Side-chain swaps in a nanobody against a putative thioesterase

The target was a putative thioesterase from Pseudomonadota, with this sequence: MSRLPPSGRSRFVAFMELQTRWEDNDIYGHMNNVVHYKLFDTAVNQWLIEAGLLDPLNGSMIGLVVETGCRYHAEAAFPDRISAGIAVERLGGSSVTYEIGLYRNEAQKAFADGRFVHVYVDKATRRPVALPELWREKLAEICR

The starting nanobody, numbered sequentially along its chain like the target, was: EVQLVESGGGLVQAGGSLRLSCVASGISISDDVLAWYRQPPGNERDWVATIYKKLTRYADSVKGRFTVSRDNAKNTLYLQMNSLEPEDTATYYCWDHNNEIWGQGTLVTVSS

This is the structural model for those sequences.
């Protein structure tokens, strides 16, 4: 049980607009708690692609999830619209810790927030690689 | 020993100015992504400003009033705070993303 209040939108730097799906709801009509992790994953990778950093089909570098955590504050459900706020908490040599807040519709308090940690590796060898300068520059722009 | 030490906090009247310093020891911060955070009494720690090389970024609430800078020769991060408001009252912390360390904090109190 978390005693911290839900994150406000001002905690985050970039925002990604995501959709809910019919299948996100469980039998009780609320978003299944595993869907939140999918939203985190989607938000981070969508930002990386839109920033021109990640090329999933042709790029040589990929992010492996090594840690994720989520705090649940309120319910969400299809057909809510989702705004995912993103910031970088830690920008390491080959790893990045993202913070994400999930906002339904026009809400100013997150219904879920958490952390999402990538280690970036060479796609073929799966060994960690140092983040290229362009990656560091773009990620620094959303560091908090 | 690796540490960040903030200084320059204190009591100031609204409209006043302060300059905070964060001195690093045991590490070089010259190429690091550095940030200032603040924690108002009874609240969570809030982002204030970030500097990386020539890039600076500010929270909306401080943009235009606060300026982050650094002096690599002195291994020091600065925060110039102008036009201070009572809402700026907080303990201010510096953060080094690369080394994942916080300073111990310096208290700023802005009286009305």
């Amino acid at each position: 049980m978390s005693r911290l209040p839900p994150s406000g939108r001002s905690r985050f730097v970039a925002f990604m607009e995501l959709q809910t799906r019919w299948e996100d709801n469980d039998i009780y009509g609320h978003m299944n708690n595993v869907v939140h992790y999918k939203l985190f994953d989607t938000a981070v990778n969508q930002w990386l692609i839109e920033a021109g950093l990640l090329d999933p089909l042709n790029g040589s570098m990929i992010g492996l999830v090594v840690e994720t955590g989520c705090r649940y504050h309120a319910e969400a459900a299809f057909p809510d619209r989702i705004s995912a706020g993103i910031a970088v908490e830690r920008l390491g040599g080959s790893s990045v810790t993202y913070e994400i807040g999930l906002y339904r519709n026009e809400a100013q308090k997150a219904f879920a927030d958490g952390r999402f940690v990538h280690v970036y590796v060479d796609k073929a060898t799966r060994r960690p690689v140092a983040l290229p300068e362009l990656w560091r520059e773009k990620l620094a722009e959303i560091c908090r | 020993e690796v540490q960040l030490v903030e200084s320059g906090g204190g009591l100031v009247q609204a409209g006043g100015s302060l300059r905070l310093s964060c001195v690093a020891s045991g590490i070089s911060i010259s190429d690091d992504v550095l940030a200032w955070y603040r924690q108002p009494p009874g609240n969570e720690r809030d982002w204030v400003a970030t500097i990386y090389k020539k890039l600076t970024r500010y929270a909306d609430s401080v943009k235009g009033r606060f300026t982050v800078s650094r002096d690599n020769a002195k291994n020091t991060l600065y925060l110039q705070m102008n036009s201070l408001e009572p809402e700026d009252t907080a303990t201010y912390y510096c953060w080094d993303h690369n080394n994942e360390i916080w300073g111990q904090g310096t208290l700023v109190t802005v009286s009305s």

All structures and binding effects described here were predicted by computer, and none was measured in a laboratory.

The first variant carried H97I in CDR3. In the starting design, which served as the template, His97 formed hydrogen bonds with the backbone of the target's Glu89, Leu91 and Arg144 and lay against Glu89, Arg90 and Cys143. The variant came out far behind in the prediction and could not be placed reliably on the target. Isoleucine offers a greasy surface but has no counterpart to histidine's ring nitrogens, so it probably left target backbone groups without a polar partner.

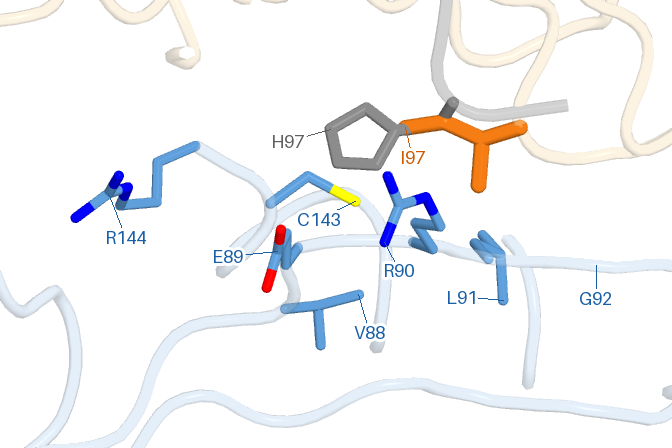
The H97I swap near the target's Glu89, Arg90, Leu91, Cys143 and Arg144, with the old side chain in gray, the new one in orange and target residues in blue. Throughout, dashed lines are the polar contacts of just the one model drawn; only those that persist from model to model count as bonds in the text.

Y52H changed a residue in CDR2. Tyr52 rested on a target helix, touching Glu137 and Ala140 and making a hydrogen bond to Glu133. The swap was computed to be unfavorable, and no dependable binding arrangement emerged. Histidine is also aromatic and polar, but it is shorter and may have been unable to cover the helix while reaching Glu133.

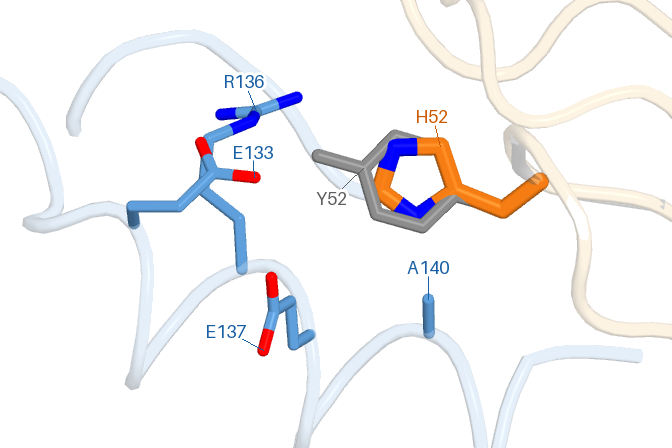
Y52H laid onto the template's pose, beside the target's Glu133, Arg136, Glu137 and Ala140.

In the same loop, L55G removed a leucine side chain that leaned on the target's Glu141. This variant was much inferior by the score, and its position on the target was uncertain. Even a charged residue such as glutamate has a hydrocarbon stem for leucine to cover. Glycine would have given up that contact and may also have loosened the loop.

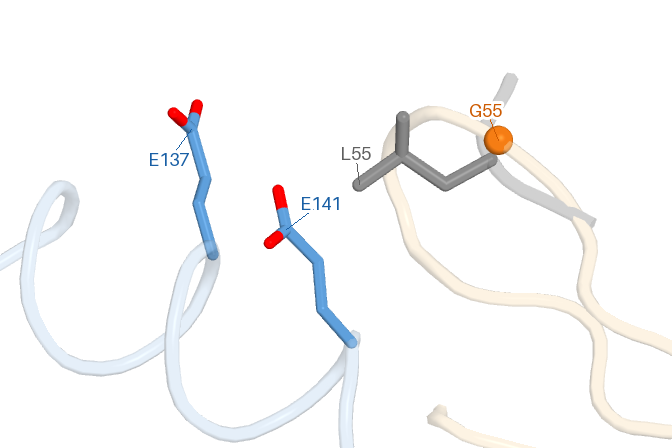
L55G laid onto the template's pose, with the target's Glu137 and Glu141.

S28D put a negative charge in CDR1, where Ser28 had no lasting contact with the target. The prediction was essentially unchanged, and the serine was retained. Asp28 found no steady partner either, which suggested that the position lay outside the interface.

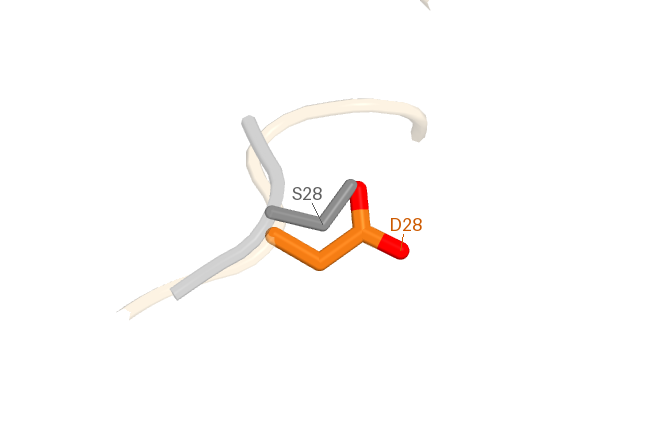
The S28D swap, with no target residue close enough to be drawn.

N98D replaced an amide in CDR3 with a carboxylate of nearly the same shape. Asn98 only grazed the target's Leu91 and Arg136. The variant came out far ahead in the prediction and became the template. Asp98 formed a salt bridge with Arg136, and its backbone made a hydrogen bond to the target's Arg90. The binder's Tyr52 and the backbone of its Asp31 also gained hydrogen bonds to Arg136, while Val33 settled against the target's Leu91, although His97 lost its packing against Glu89. The new charge probably held the flexible arginine where several binder groups could share it.

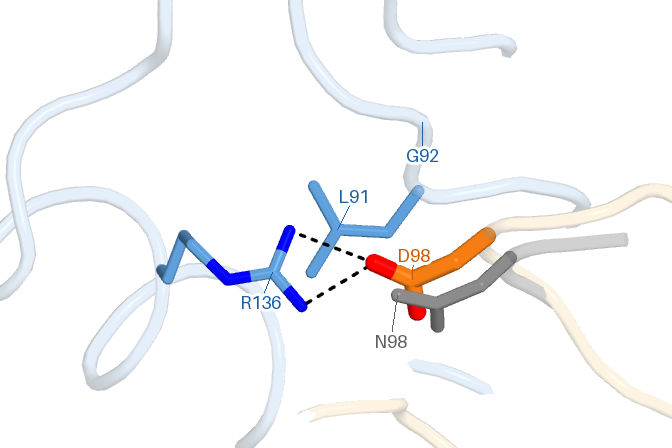
The N98D swap beside the target's Leu91, Gly92 and Arg136.

Y52N was made on this template, in which Tyr52 had hydrogen bonds to the target's Glu133 and Arg136 and lay across Arg136, Glu137 and Ala140. The swap was computed to be strongly unfavorable and yielded no trustworthy model of the complex. Asparagine can both donate and accept hydrogen bonds, but it presumably lacked the length and surface to take over from tyrosine.

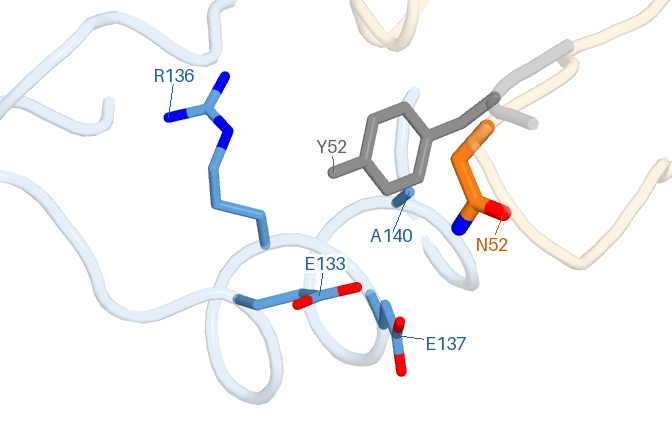
The Y52N swap near the target's Glu133, Arg136, Glu137 and Ala140.

R57T shortened another CDR2 side chain. The binder's Arg57 touched the target's Val13 and Glu141 and was hydrogen bonded to the backbone of Glu141 and Cys143. By the score, the variant was inferior. Thr57 only brushed Glu141 and Cys143. Elsewhere, Val33 lost contact with Cys143, and His97 lost hydrogen bonds to the target's Glu89 and Arg90. Backbone carbonyls at the end of a helix are good partners for arginine, and removing that tether may have let the rest of the interface shift.

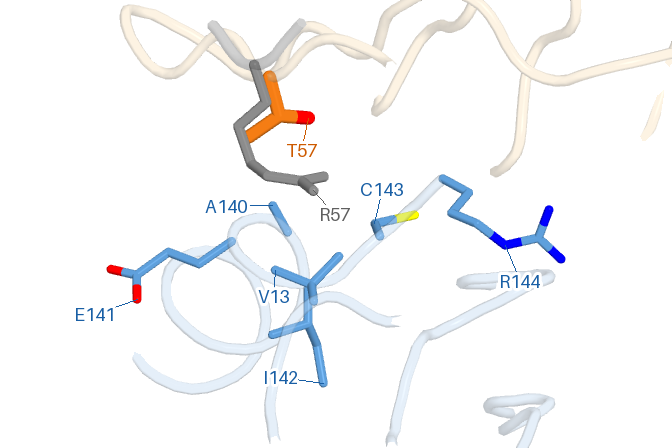
The R57T swap with the target's Val13 and the stretch from Ala140 to Arg144.

H97T placed a small polar residue at position 97. In the current template, His97 had its hydrogen bonds to the backbone of the target's Glu89, Leu91 and Arg144, made another to Arg90 through its own backbone, and touched Arg90, Leu91 and Cys143. The variant fell far behind in the prediction, with no well-defined placement. Polarity alone was apparently not enough, since a hydroxyl close to the main chain could hardly span the sites reached by the histidine ring.

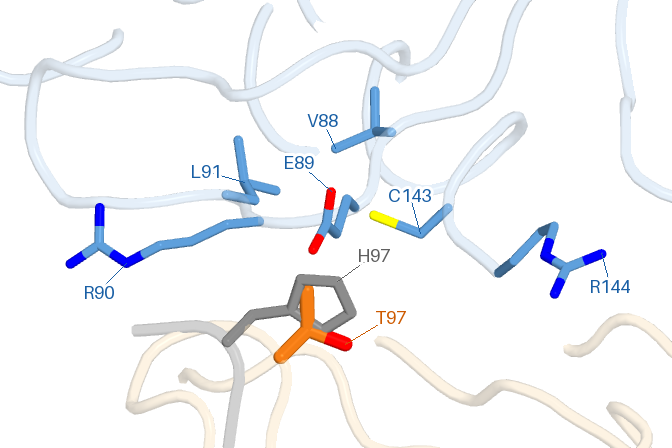
The H97T swap among the target's Glu89, Arg90, Leu91, Cys143 and Arg144.

H97V exchanged the same histidine, with the same network of contacts, for valine. This too was computed to be highly unfavorable, and the complex could not be modelled with confidence. Isoleucine, threonine and valine all branch next to the backbone and all lack a ring. The results therefore suggested a need for histidine's flat shape and polar reach, without separating the two.

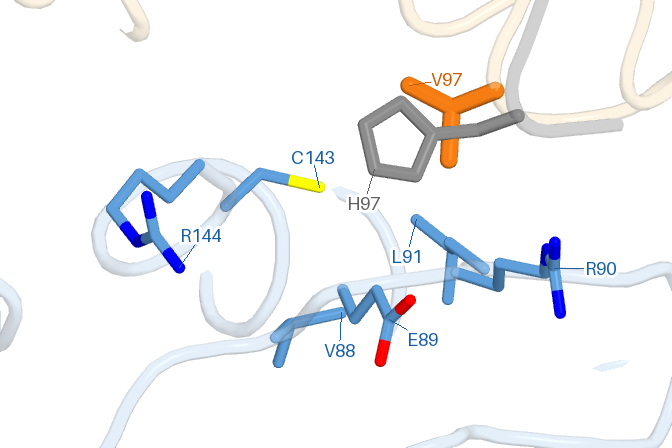
The H97V swap, drawn with target residues Val88 to Leu91, Cys143 and Arg144.

K53Y replaced a CDR2 lysine that formed a salt bridge with the target's Glu133. The variant was far inferior to the template by the score. Tyr53 made only marginal contact with Glu133, and the hydrogen bonds from the binder's Asp31 to Arg136 and from its Thr50 to the backbone of Arg144 disappeared. A neutral ring could not supply the charge pairing, which had probably helped to steady the neighboring contacts.

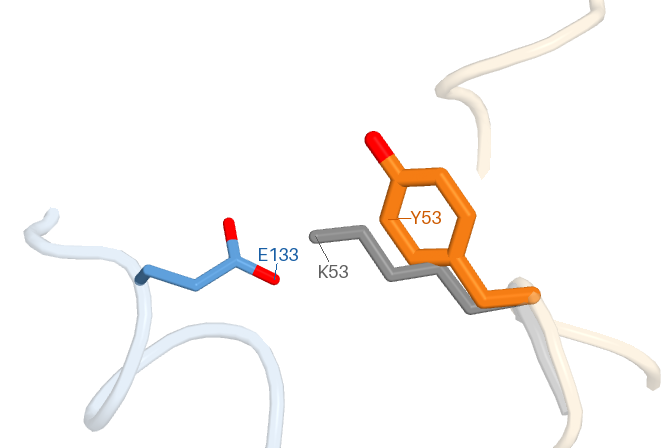
The K53Y swap beside the target's Glu133.

E100G removed a side chain from CDR3. Glu100 lay against the target's Arg90 and formed a salt bridge with it. The swap was computed to be favorable, and this variant, which kept Asp98, became the template. Gly100 hardly touched Arg90, but the binder's Trp95 gained a hydrogen bond to the backbone of the target's Glu89. Val33 lost its contact with Leu91, and Thr50 its hydrogen bond to Arg144. These changes did not fully explain the gain. Glycine may have given the loop room to bring Trp95 into place, and a salt bridge can be worth little when both partners are well solvated without it.

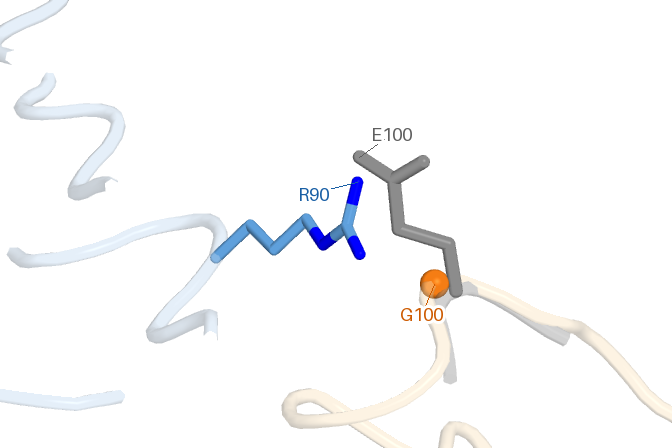
The E100G swap beside the target's Arg90.

T50E introduced a longer, charged side chain in CDR2, where Thr50 sat at the fringe of the target's Cys143 and Arg144. The prediction put the variant well behind and gave it no reliable placement. A nearby arginine did not guarantee a useful salt bridge. Glutamate may have been too large for the space, or repelled by the terminal carboxylate of Arg144, the last residue of the modelled chain.

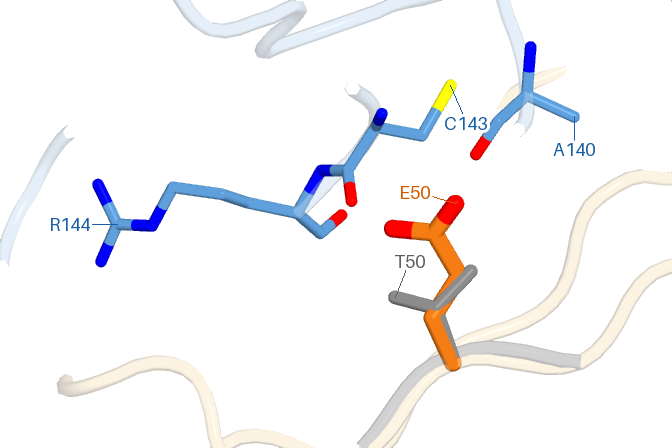
T50E laid onto the template's pose, near the target's Ala140, Cys143 and Arg144.

Y52S cut the tyrosine down to a short side chain with a hydroxyl. Tyr52 still bonded to the target's Glu133 and Arg136 and covered Arg136, Glu137 and Ala140. The swap was computed to be very unfavorable. The nanobody adopted a different pose, in which Ser52 touched the target's Val66 and Glu67 and made hydrogen bonds to the backbone of the former and to the latter. These contacts probably reflected the loss of the original anchor rather than the discovery of a useful site.

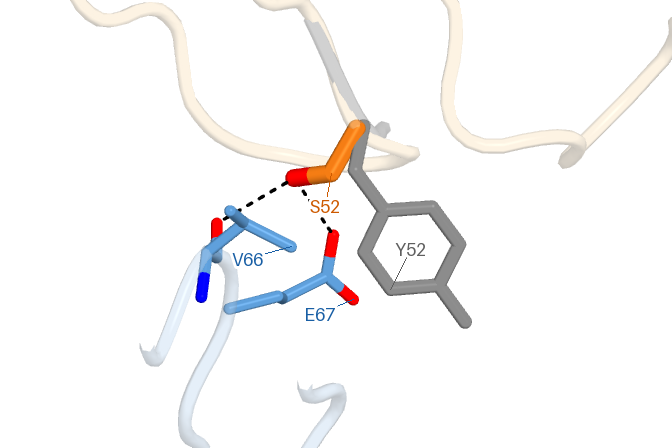
Y52S with the earlier binder laid onto the new pose, beside the target's Val66 and Glu67.

A35D added a carboxylate at the end of CDR1, where Ala35 made only slight contact with the target's Arg144. By the score the variant was greatly inferior, and its docking was uncertain. This position usually lies close against the body of a nanobody, so aspartate may have been cramped and poorly solvated there.

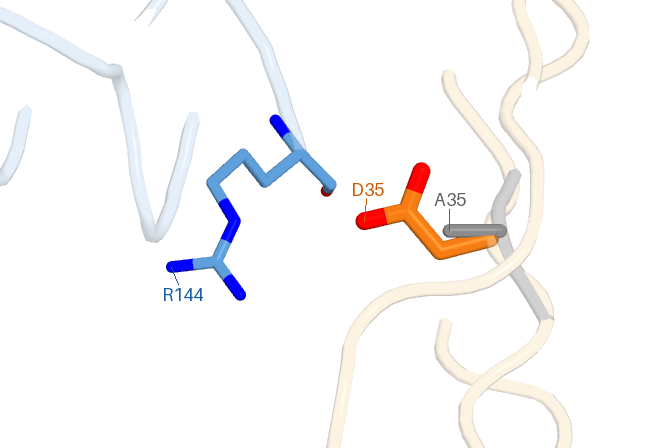
A35D laid onto the template's pose, next to the target's Arg144.

V33G removed the CDR1 side chain that rested against the target's Cys143. The variant came out far behind in the prediction, without a credible pose. Valine and cysteine make a compact nonpolar contact, and glycine probably left a gap in its place as well as a more flexible backbone.

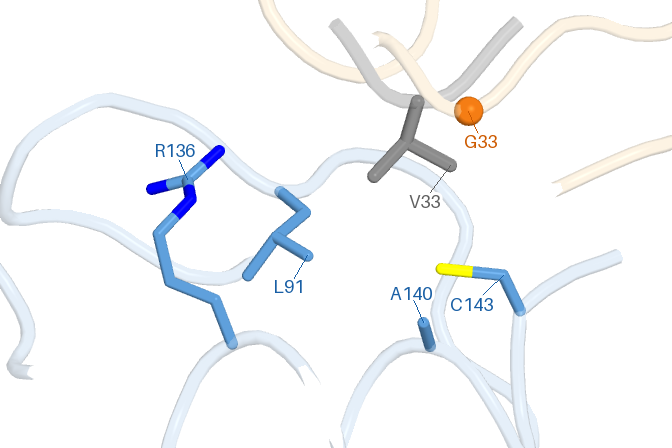
The V33G swap among the target's Leu91, Arg136, Ala140 and Cys143.

G100N restored a side chain at position 100, where glycine had only a glancing contact with the target's Arg90. The swap was computed to be unfavorable. Asn100 did lie against Arg90, and Val33 regained Leu91, but Val33 lost Cys143, and both Trp95 and His97 lost their hydrogen bonds to the backbone of the target's Glu89. The Trp95 bond was thus present with glycine and absent with either glutamate or asparagine, which supported the idea that a side chain here hindered the loop's fit against the target strand.

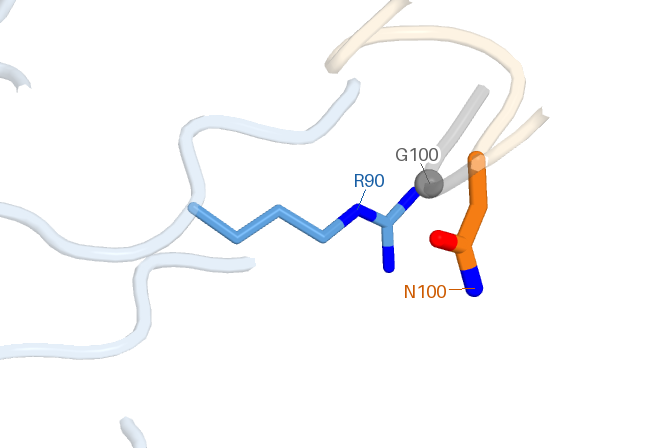
The G100N swap next to the target's Arg90.

A35W put the largest amino acid in place of the alanine that just reached the target's Arg144. The prediction placed this variant far behind, and no convincing complex was obtained. Since both a charged and an aromatic replacement had fared badly, lack of room was the simplest shared explanation. A lightly contacting residue did not necessarily mark a space waiting to be filled.

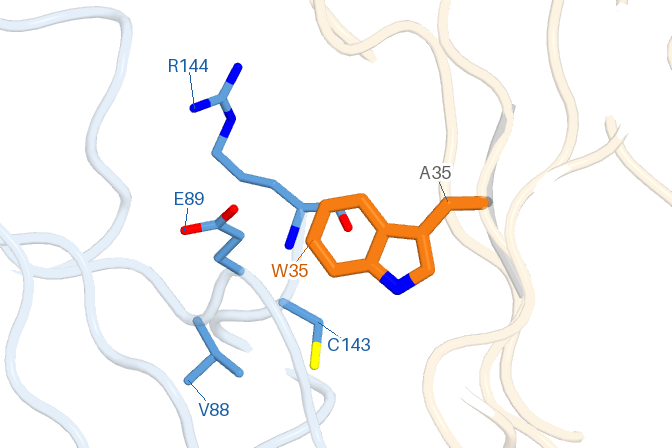
A35W laid onto the template's pose, with the target's Val88, Glu89, Cys143 and Arg144.

Y52R offered a long, positive side chain in place of the tyrosine that linked the target's Glu133 and Arg136 and lay on Glu137 and Ala140. The variant was inferior by the score. Arg52 formed a salt bridge with Glu133 and touched Ala140, but it brought its charge close to the like charge of Arg136, and the binder's Asp31 lost its hydrogen bond to that residue. Arginine seemed to have the reach that histidine, asparagine and serine lacked, but only tyrosine combined reach with a neutral tip suited to both an acidic and a basic neighbor.

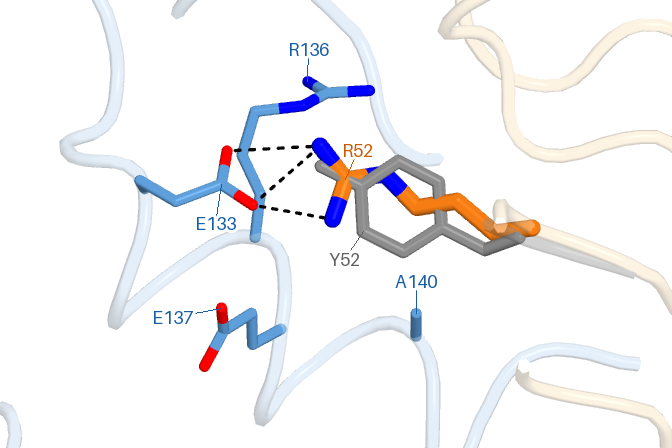
The Y52R swap near the target's Glu133, Arg136, Glu137 and Ala140.

The best design overall carried N98D and E100G. It came out far ahead of the starting nanobody in the prediction, and its interface was modelled with confidence. Its sequence was: EVQLVESGGGLVQAGGSLRLSCVASGISISDDVLAWYRQPPGNERDWVATIYKKLTRYADSVKGRFTVSRDNAKNTLYLQMNSLEPEDTATYYCWDHDNGIWGQGTLVTVSS

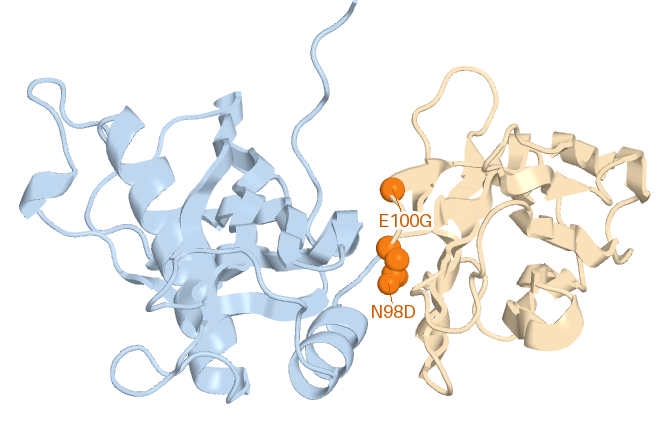
The whole final complex, with the target in pale blue, the binder in pale orange and the side chains that differ from the start as orange spheres.

Taken together, the predictions favored a binder that gripped the target's strand from Glu89 to Leu91, its helix from Glu133 to Glu141, and the chain end at Cys143 and Arg144. Against the strand they favored histidine at binder position 97 to bond with the target backbone, and glycine at 100, which appeared to let Trp95 do likewise. On the helix they favored aspartate at 98 for Arg136, lysine at 53 for Glu133, tyrosine at 52 to bridge those two target residues, and leucine at 55 to cover Ala140 and Glu141. At the chain end they favored arginine at 57 for the backbone and valine at 33 for Cys143, while the framework residues Tyr37 and Trp47, which were never varied, lay against Arg144.

The predictions disfavored short branched residues at 97, shorter or positive residues at 52, loss of the charge at 53, trimming of 33, 55 or 57, and larger side chains at 35, 50 or 100. Added negative charge was favorable at 98, where it replaced a residue of the same shape within reach of Arg136, but made no difference at 28 and was strongly unfavorable at 35 and 50, beside Arg144.